# Shaping a nanobody against a DUF302 protein

A lone lysine stands among the leucines, prolines and polar residues of one surface of a DUF302 domain-containing protein from Burkholderiaceae, our target. The binder is a nanobody with three variable loops, CDR1 to CDR3. Every structure and every change in binding here comes from prediction, not measurement.

Target sequence: MTAQAQNTPHPARTQSLPSRHDFATTVARLKDALASRGLTLFADIDQSAAAEQAGTSLRPTRLFLFGNPKGGTPAMQANPHAAIELPLRAVVWEDDRGATHIDYQDAAGVLSGEYGLQPALVAPLATIRTLLEGVAGNA

Starting nanobody: QVQLQESGGGLVQAGGSLRLSCAVSGITVSKAIMYWYRQAPGKQRELVAIIVDDGEIAYADSAKGRFTISRDNTKNTVYLQMDNLKPEDTAVYYCNADLGGKDYWGQGTQVTVSS

Predicted structure:
């Protein structure tokens, strides 16, 4: 039986970064980076724990919802439908080889491209890329 | 230490113009995202205009076509030119800077538009 290569597509709206750190360290670094930038962590959802509670399993996967209302509120004022895309979100997950990844939404691109919002209005939301690159150890 | 000092507010008749200034020290305005906000009596503070570090600009719907944000990097100052003013523009106008995730606020300048 031939082992099948892992091909896991993601849409253009989603960006994915490999982390130089293991899962636990990446999670800790992400929480520290949010706190140092004054961003509010609204939710930390352990999807692996949720799977276990439901009688199934999932490799380590944590969903974080975070942000600063100052950055997101103008978007929702300009187009209330944008509220479904906020707050910012990132997922730290471990692949089948034990490597850790950070996935996040290109919120600024989604809001300007799909919700018709002025690029400068949503540009503050794009700063998340630099923050997450630092968490991953790539910057 | 960082300071933002607004000026240029005052009383003006409807249809008139005012230019607000925000003189900034302690940070470089061209490296920050600079905002104008306003807060009318009894209302929530609302965004008026943004100029991003690369010079891109956005306006709230209430300001489009009447207000212009600009930046003078030599003077480290941000401006809000307000034309065709209406009584509904009466508010305290605040300058705000976001640099590296840190927020800095001015004390505000009162704009009063009489009918």
């Amino acid at each position: 039986m031939t082992a099948q290569a892992q091909n896991t597509p993601h849409p253009a709206r989603t960006q994915s970064l490999p982390s130089r750190h293991d899962f636990a360290t990446t999670v800790a670094r992400l929480k520290d980076a949010l706190a140092s930038r004054g961003l509010t962590l609204f939710a930390d959802i352990d999807q692996s724990a949720a799977a276990e509670q439901a009688g199934t399993s999932l490799r380590p996967t944590r969903l974080f919802l975070f942000g600063n209302p100052k950055g997101g509120t103008p978007a929702m004022q300009a187009n209330p439908h944008a509220a479904i895309e906020l707050p910012l979100r990132a997922v730290v997950w471990e692949d089948d080889r034990g490597a850790t990844h950070i996935d996040y939404q290109d919120a600024a691109g989604v809001l300007s491209g799909e919700y018709g919002l002025q690029p400068a209005l949503v540009a503050p939301l794009a700063t998340i890329r630099t923050l997450l690159e630092g968490v991953a150890g790539n910057a | 230490q960082v300071q933002l000092q607004e000026s240029g507010g005052g009383l003006v008749q409807a249809g008139g113009s005012l230019r607000l200034s925000c003189a900034v020290s302690g940070i470089t305005v061209s490296k920050a995202i600079m905002y104008w906000y306003r807060q009318a009596p009894g209302k929530q503070r609302e965004l008026v205009a943004i100029i991003v570090d690369d010079g891109e600009i956005a306006y709230a719907d209430s300001a489009k076509g009447r207000f212009t944000i600009s930046r003078d990097n030599t003077k480290n100052t941000v401006y809000l030119q307000m034309d065709n003013l209406k009584p509904e523009d009466t508010a305290v106008y605040y300058c705000n800077a976001d640099l590296g995730g840190k927020d800095y606020w001015g004390q505000g300048t009162q704009v009063t538009v009489s009918s």

Residues are numbered sequentially along each chain, not by an antibody scheme. Each round makes substitutions in the working design, the best nanobody so far.

## CDR2 and the tip of CDR3

Round 1 combines Ile57Ala in CDR2 with Gly100Tyr in CDR3. The starting design cannot be placed reliably on the target, so neither old residue has known contacts. The predicted verdict is roughly neutral for binding, and neither substitution is kept. Ala57 only grazes target Ala120, as Tyr100 does target Arg37, probably too little to matter.

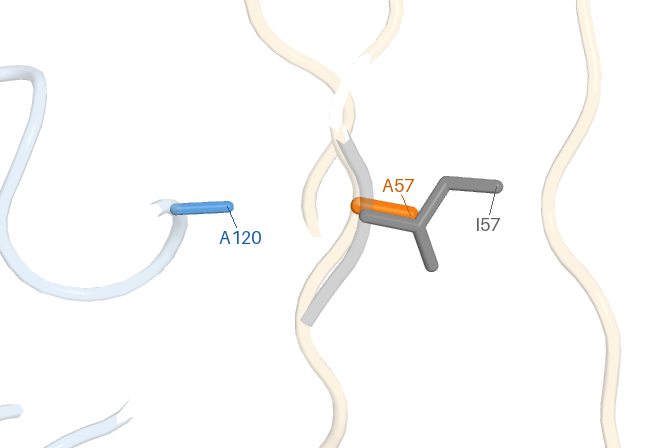
Ile57Ala near target Ala120, with the old side chain gray, the new one orange and the target residue blue. These views use one predicted model apiece and draw its polar contacts as dashes; the text follows the consensus of the predictions, so the two can differ.

Round 2 tries Ala58Asn in CDR2, again with no earlier contacts to go on. The modelled interaction loses strength against the working design, so alanine stays. The pose remains uncertain and offers no explanation.

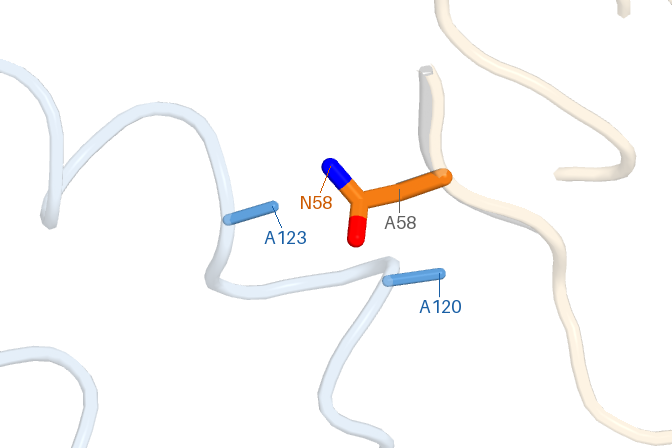
Ala58Asn with target Ala120 and Ala123, the old binder overlaid on the new pose.

Round 3 replaces adjacent CDR3 glycines through Gly100Ile and Gly101Phe. Swapped into the working design, the pair boosts predicted binding and is carried forward. Ile100 makes a backbone hydrogen bond to target Arg37 and rests against Arg37, Thr127, Thr130 and Leu131. Phe101 nestles among target Leu39, Leu88, Thr127, Ile128 and Leu131. Covering this largely hydrophobic patch plausibly anchors the loop, though this round cannot divide the credit.

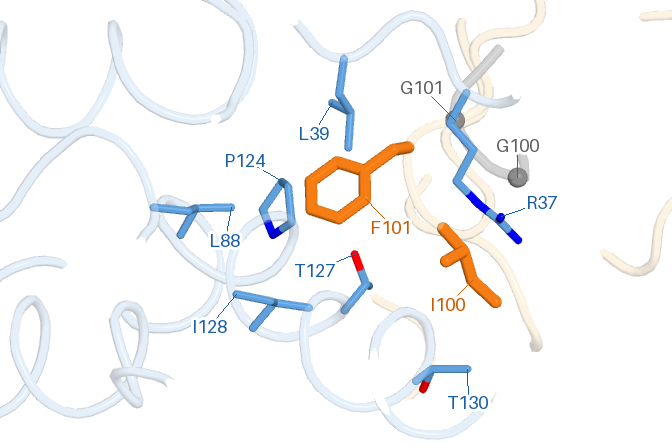
Gly100Ile and Gly101Phe among target Arg37, Leu39, Leu88, Thr127 and Ile128.

## CDR1 and the flanking loops

Round 4 makes Tyr35Trp in CDR1, where the tyrosine just reaches target Lys70 and Pro124. The variant is predicted to be a far worse binder than the working design and is dropped. It has no dependable pose; perhaps the larger ring does not fit these surroundings.

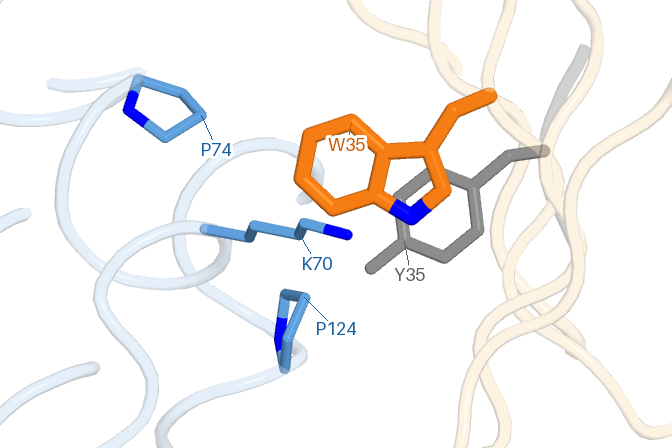
Tyr35Trp beside target Lys70, Pro74 and Pro124.

Round 5 pairs Glu56Leu with Ile100Ser. Glu56, in CDR2, skims target Ala120, while Ile100 lies against target Arg37 and the helix bearing Leu131. The computed verdict is destabilizing for binding, and both are discarded. The placement becomes uncertain. Losing the isoleucine's nonpolar bulk is a plausible cause, but Glu56Leu may contribute.

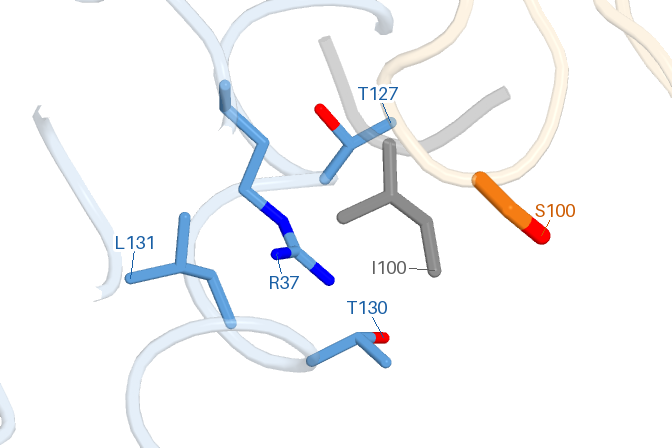
Ile100Ser with target Arg37, Thr127, Thr130 and Leu131.

Round 6 tests Tyr35His, again altering the light contact with target Lys70 and Pro124. The predicted interaction loses a great deal of strength, so tyrosine remains. No reliable pose emerges. Histidine is smaller than tyrosine, so excess bulk alone cannot explain this position's sensitivity.

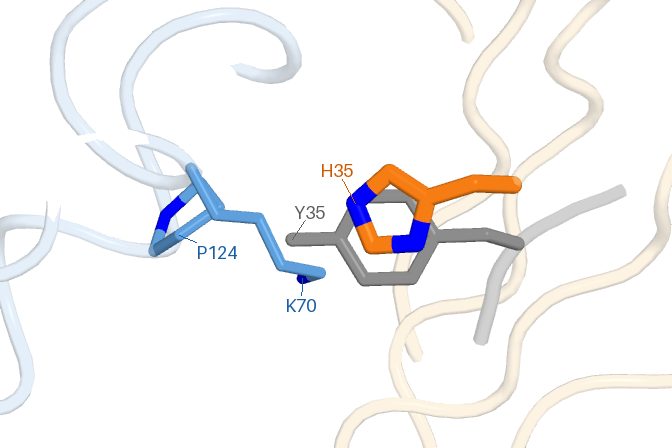
Tyr35His beside target Lys70 and Pro124.

## Around the target's Lys70 and Arg37

Round 7 introduces Asp98Glu in CDR3, where the aspartate forms a salt bridge with target Lys70. The substitution improves modelled binding and joins the working design. Glu98 keeps the bridge. Binder Tyr35 gains a hydrogen bond to Lys70, binder Ala58 meets target Ala120, and binder Leu99 makes a backbone hydrogen bond to target Arg37, although binder Ile33 leaves target Ala123. The extra methylene may let the charges pair while the rest of the interface settles.

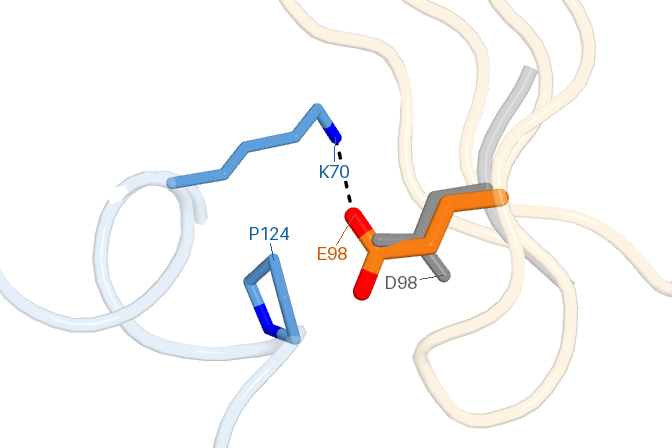
Asp98Glu with target Lys70 and Pro124.

Round 8 combines Tyr59Met with Ile100Tyr. Tyr59, in CDR2, brushes target Gln118, and Ile100 sits against target Arg37, Thr130 and Leu131. This variant is expected to be a far worse binder and is set aside. Met59 gains a backbone hydrogen bond to Gln118, but Tyr100 scarcely reaches Arg37, and binder Phe101 loses target Leu88. The ring may fit poorly where isoleucine sat, though the substitutions are not separated.

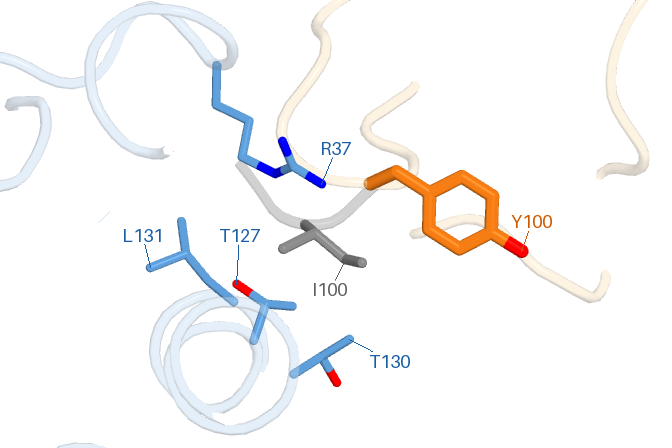
Ile100Tyr with target Arg37, Thr127, Thr130 and Leu131.

Round 9 returns to Tyr35Trp, now that the tyrosine leans on target Lys70 and hydrogen-bonds to it. The predicted verdict is about neutral, leaving the working design unchanged. Trp35 contacts target Lys70 and Pro124 without the hydrogen bond, which suggests an even trade.

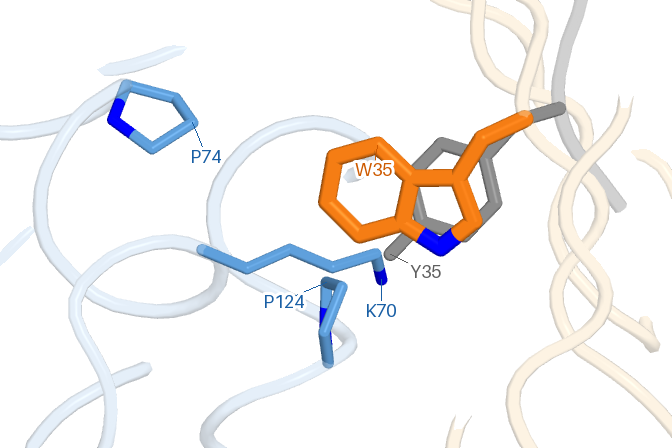
Tyr35Trp near target Lys70, Pro74 and Pro124.

Round 10 makes Asp103Tyr in CDR3, replacing a residue that lies against target Lys70 in a salt bridge. The computed interaction weakens, and aspartate stays. Tyr103 hydrogen-bonds to target Asn68 and still touches Lys70. Binder Tyr37 and Trp105 gain contact with the lysine while binder Tyr35 loses it. These neutral partners apparently cannot replace the negative charge.

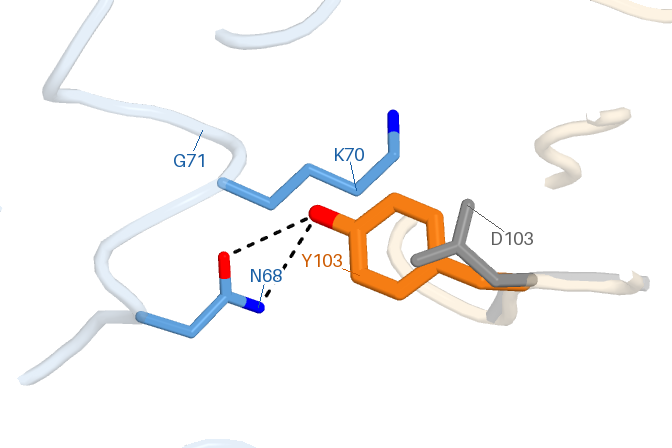
Asp103Tyr with target Asn68, Lys70 and Gly71.

Round 11 couples Tyr59Ser, at the faint contact with target Gln118, with Ile100Asn, at the contact with target Arg37, Thr130 and Leu131. Together they impair predicted binding and are not kept. Ser59 makes a backbone hydrogen bond to Gln118, but Asn100 finds no lasting partner, and binder Tyr35 releases target Lys70. As in rounds 5 and 8, suspicion falls on losing isoleucine, without proof.

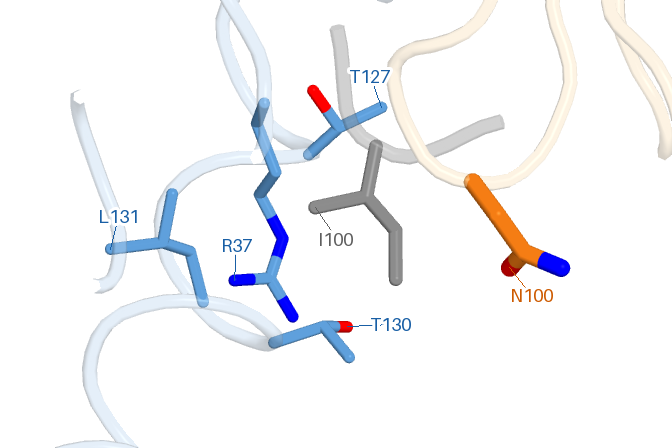
Ile100Asn with target Arg37, Thr127, Thr130 and Leu131.

## The hydrophobic patch and its helix

Round 12 tries Phe101Glu. The phenylalanine is surrounded by target Leu39, Leu88, Leu125, Thr127, Ile128 and Leu131. The variant is modelled as a far worse binder and is rejected. Glu101 holds no steady contact, and binder Leu99 and Ile100 lose their backbone hydrogen bonds to target Arg37. Burying a charge among nonpolar side chains is costly, which probably dislodges the loop.

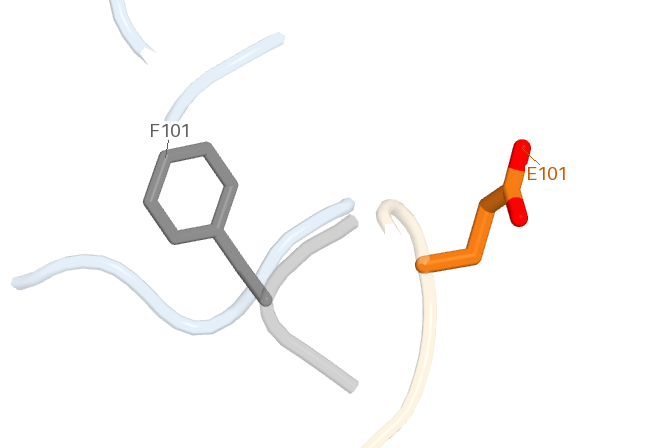
Phe101Glu, with the old binder overlaid on the new pose.

Round 13 brings Ile33Phe in CDR1 together with Val52Ala in CDR2. Ile33 touches target Pro124, and Val52 touches target Ala120 and Ala123. The predicted verdict is stabilizing for binding, and both enter the working design. Phe33 spans target Ala123, Pro124 and Thr127, while Ala52 only grazes Ala120. Binder Ile50 shifts from target Leu121 to Ala120 and Pro124. The smaller residue may make room for the larger, but the gain belongs to the pair.

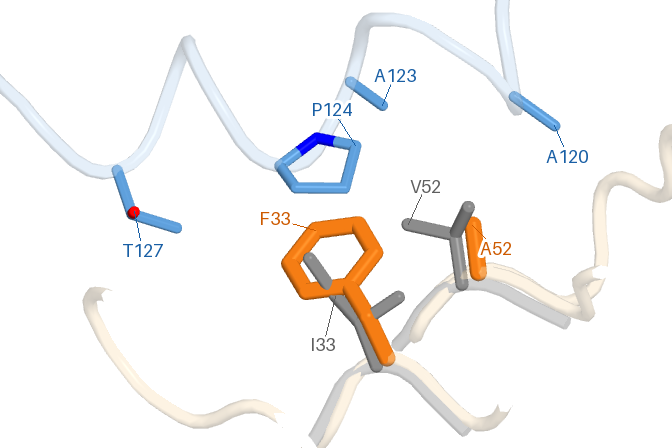
Ile33Phe and Val52Ala along target Ala120, Ala123, Pro124 and Thr127.

Round 14 applies Tyr35Trp to this design, where the tyrosine still touches and hydrogen-bonds to target Lys70. The modelled interaction gains strength, and tryptophan is adopted. Trp35 rests on target Pro124. Binder Tyr37 now hydrogen-bonds to the Lys70 backbone, binder Asp103 bonds to target Asn68, and binder Leu47 reaches target Pro74. Aromatic rings often pack well against proline, but that contact also appears in round 9. Only binder positions 33 and 52 differ between these rounds, so they likely change how the ring is accommodated.

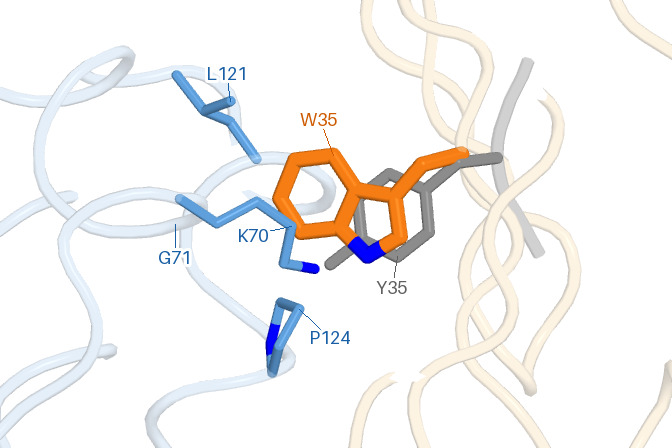
Tyr35Trp with target Lys70, Gly71, Leu121 and Pro124.

Round 15 makes Phe101Ser, replacing the ring that lies among the target's leucines, Thr127 and Ile128. The substitution severely impairs predicted binding, so phenylalanine stays. Ser101 touches target Leu39 and hydrogen-bonds to Thr127, but leaves most of the patch uncovered. With round 12, this suggests that the position needs hydrophobic bulk, and that merely avoiding charge is not enough.

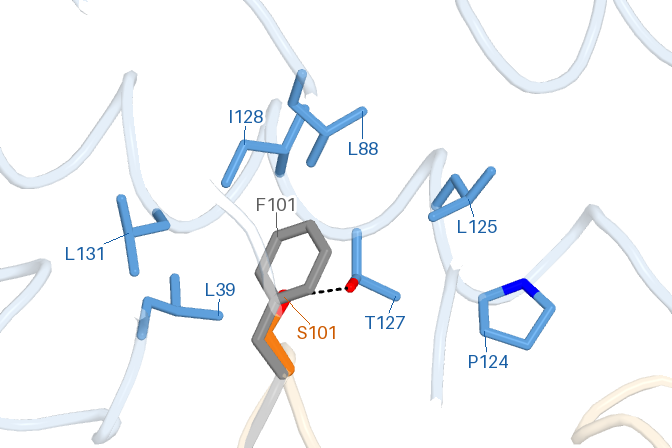
Phe101Ser among target Leu39, Leu88, Leu125, Thr127, Ile128 and Leu131.

## The base of CDR3

Round 16 tests Asp103Met. The aspartate hydrogen-bonds to target Asn68 and forms a salt bridge with target Lys70. The variant is computed to be a worse binder than the working design and is dropped. Met103 only skims target Asn68 and Gly71. Binder Asn96 and Glu98 lose their bonds to Lys70, and binder Arg45 ends up near it, positive charge facing positive charge. As with tyrosine here, the missing carboxylate is the likely cause.

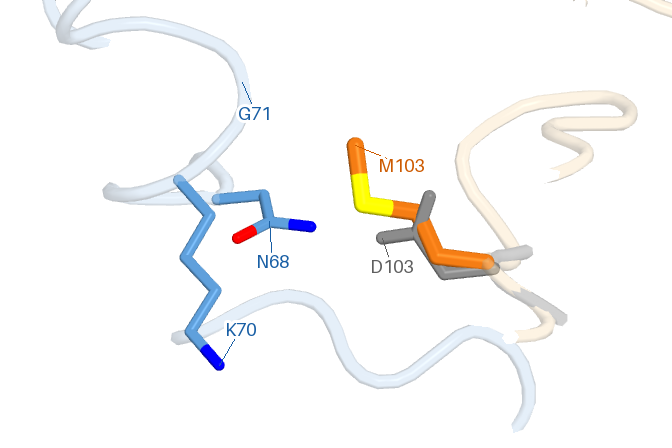
Asp103Met with target Asn68, Lys70 and Gly71.

## The whole interface

The best design overall is the one from round 14, carrying Ile33Phe, Tyr35Trp, Val52Ala, Asp98Glu, Gly100Ile and Gly101Phe. It is predicted to bind far better than the starting nanobody, with a confidently modelled interface.

Final nanobody: QVQLQESGGGLVQAGGSLRLSCAVSGITVSKAFMWWYRQAPGKQRELVAIIADDGEIAYADSAKGRFTISRDNTKNTVYLQMDNLKPEDTAVYYCNAELIFKDYWGQGTQVTVSS

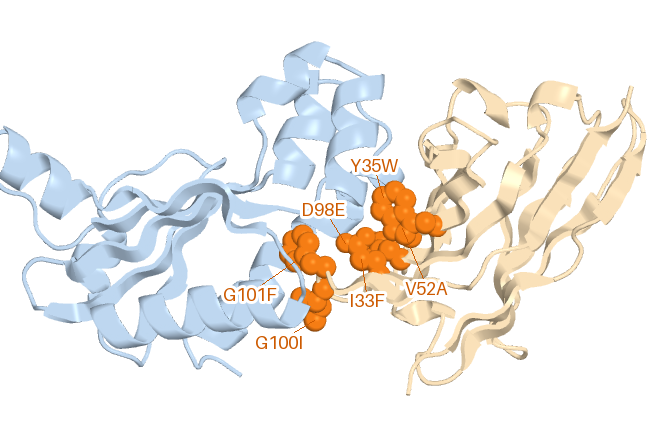
The final complex, with the target pale blue, the binder pale orange and side chains that differ from the start as orange spheres.

The predictions favor a hydrophobic anchor at the tip of CDR3. Binder position 101 suits a large nonpolar ring that covers the patch around target Leu39, Leu88 and Ile128. Isoleucine appears to suit position 100, against target Arg37 and Leu131, although it is never varied alone.

They also favor acidic partners for target Lys70: glutamate at binder position 98 and aspartate at 103, supported by binder Asn96 and the framework's Tyr37 and Trp105. Along the target helix around Pro124, they prefer binder Phe33 paired with a small Ala52, and Trp35 once those are present. That same tryptophan is harmful, neutral or helpful in the models depending on the rest of the design, so a rejected substitution can deserve another try.

The predictions argue against a charged or small polar residue at binder position 101, against removing the charge at 103, and against giving up hydrophobic packing or a salt bridge for a new hydrogen bond.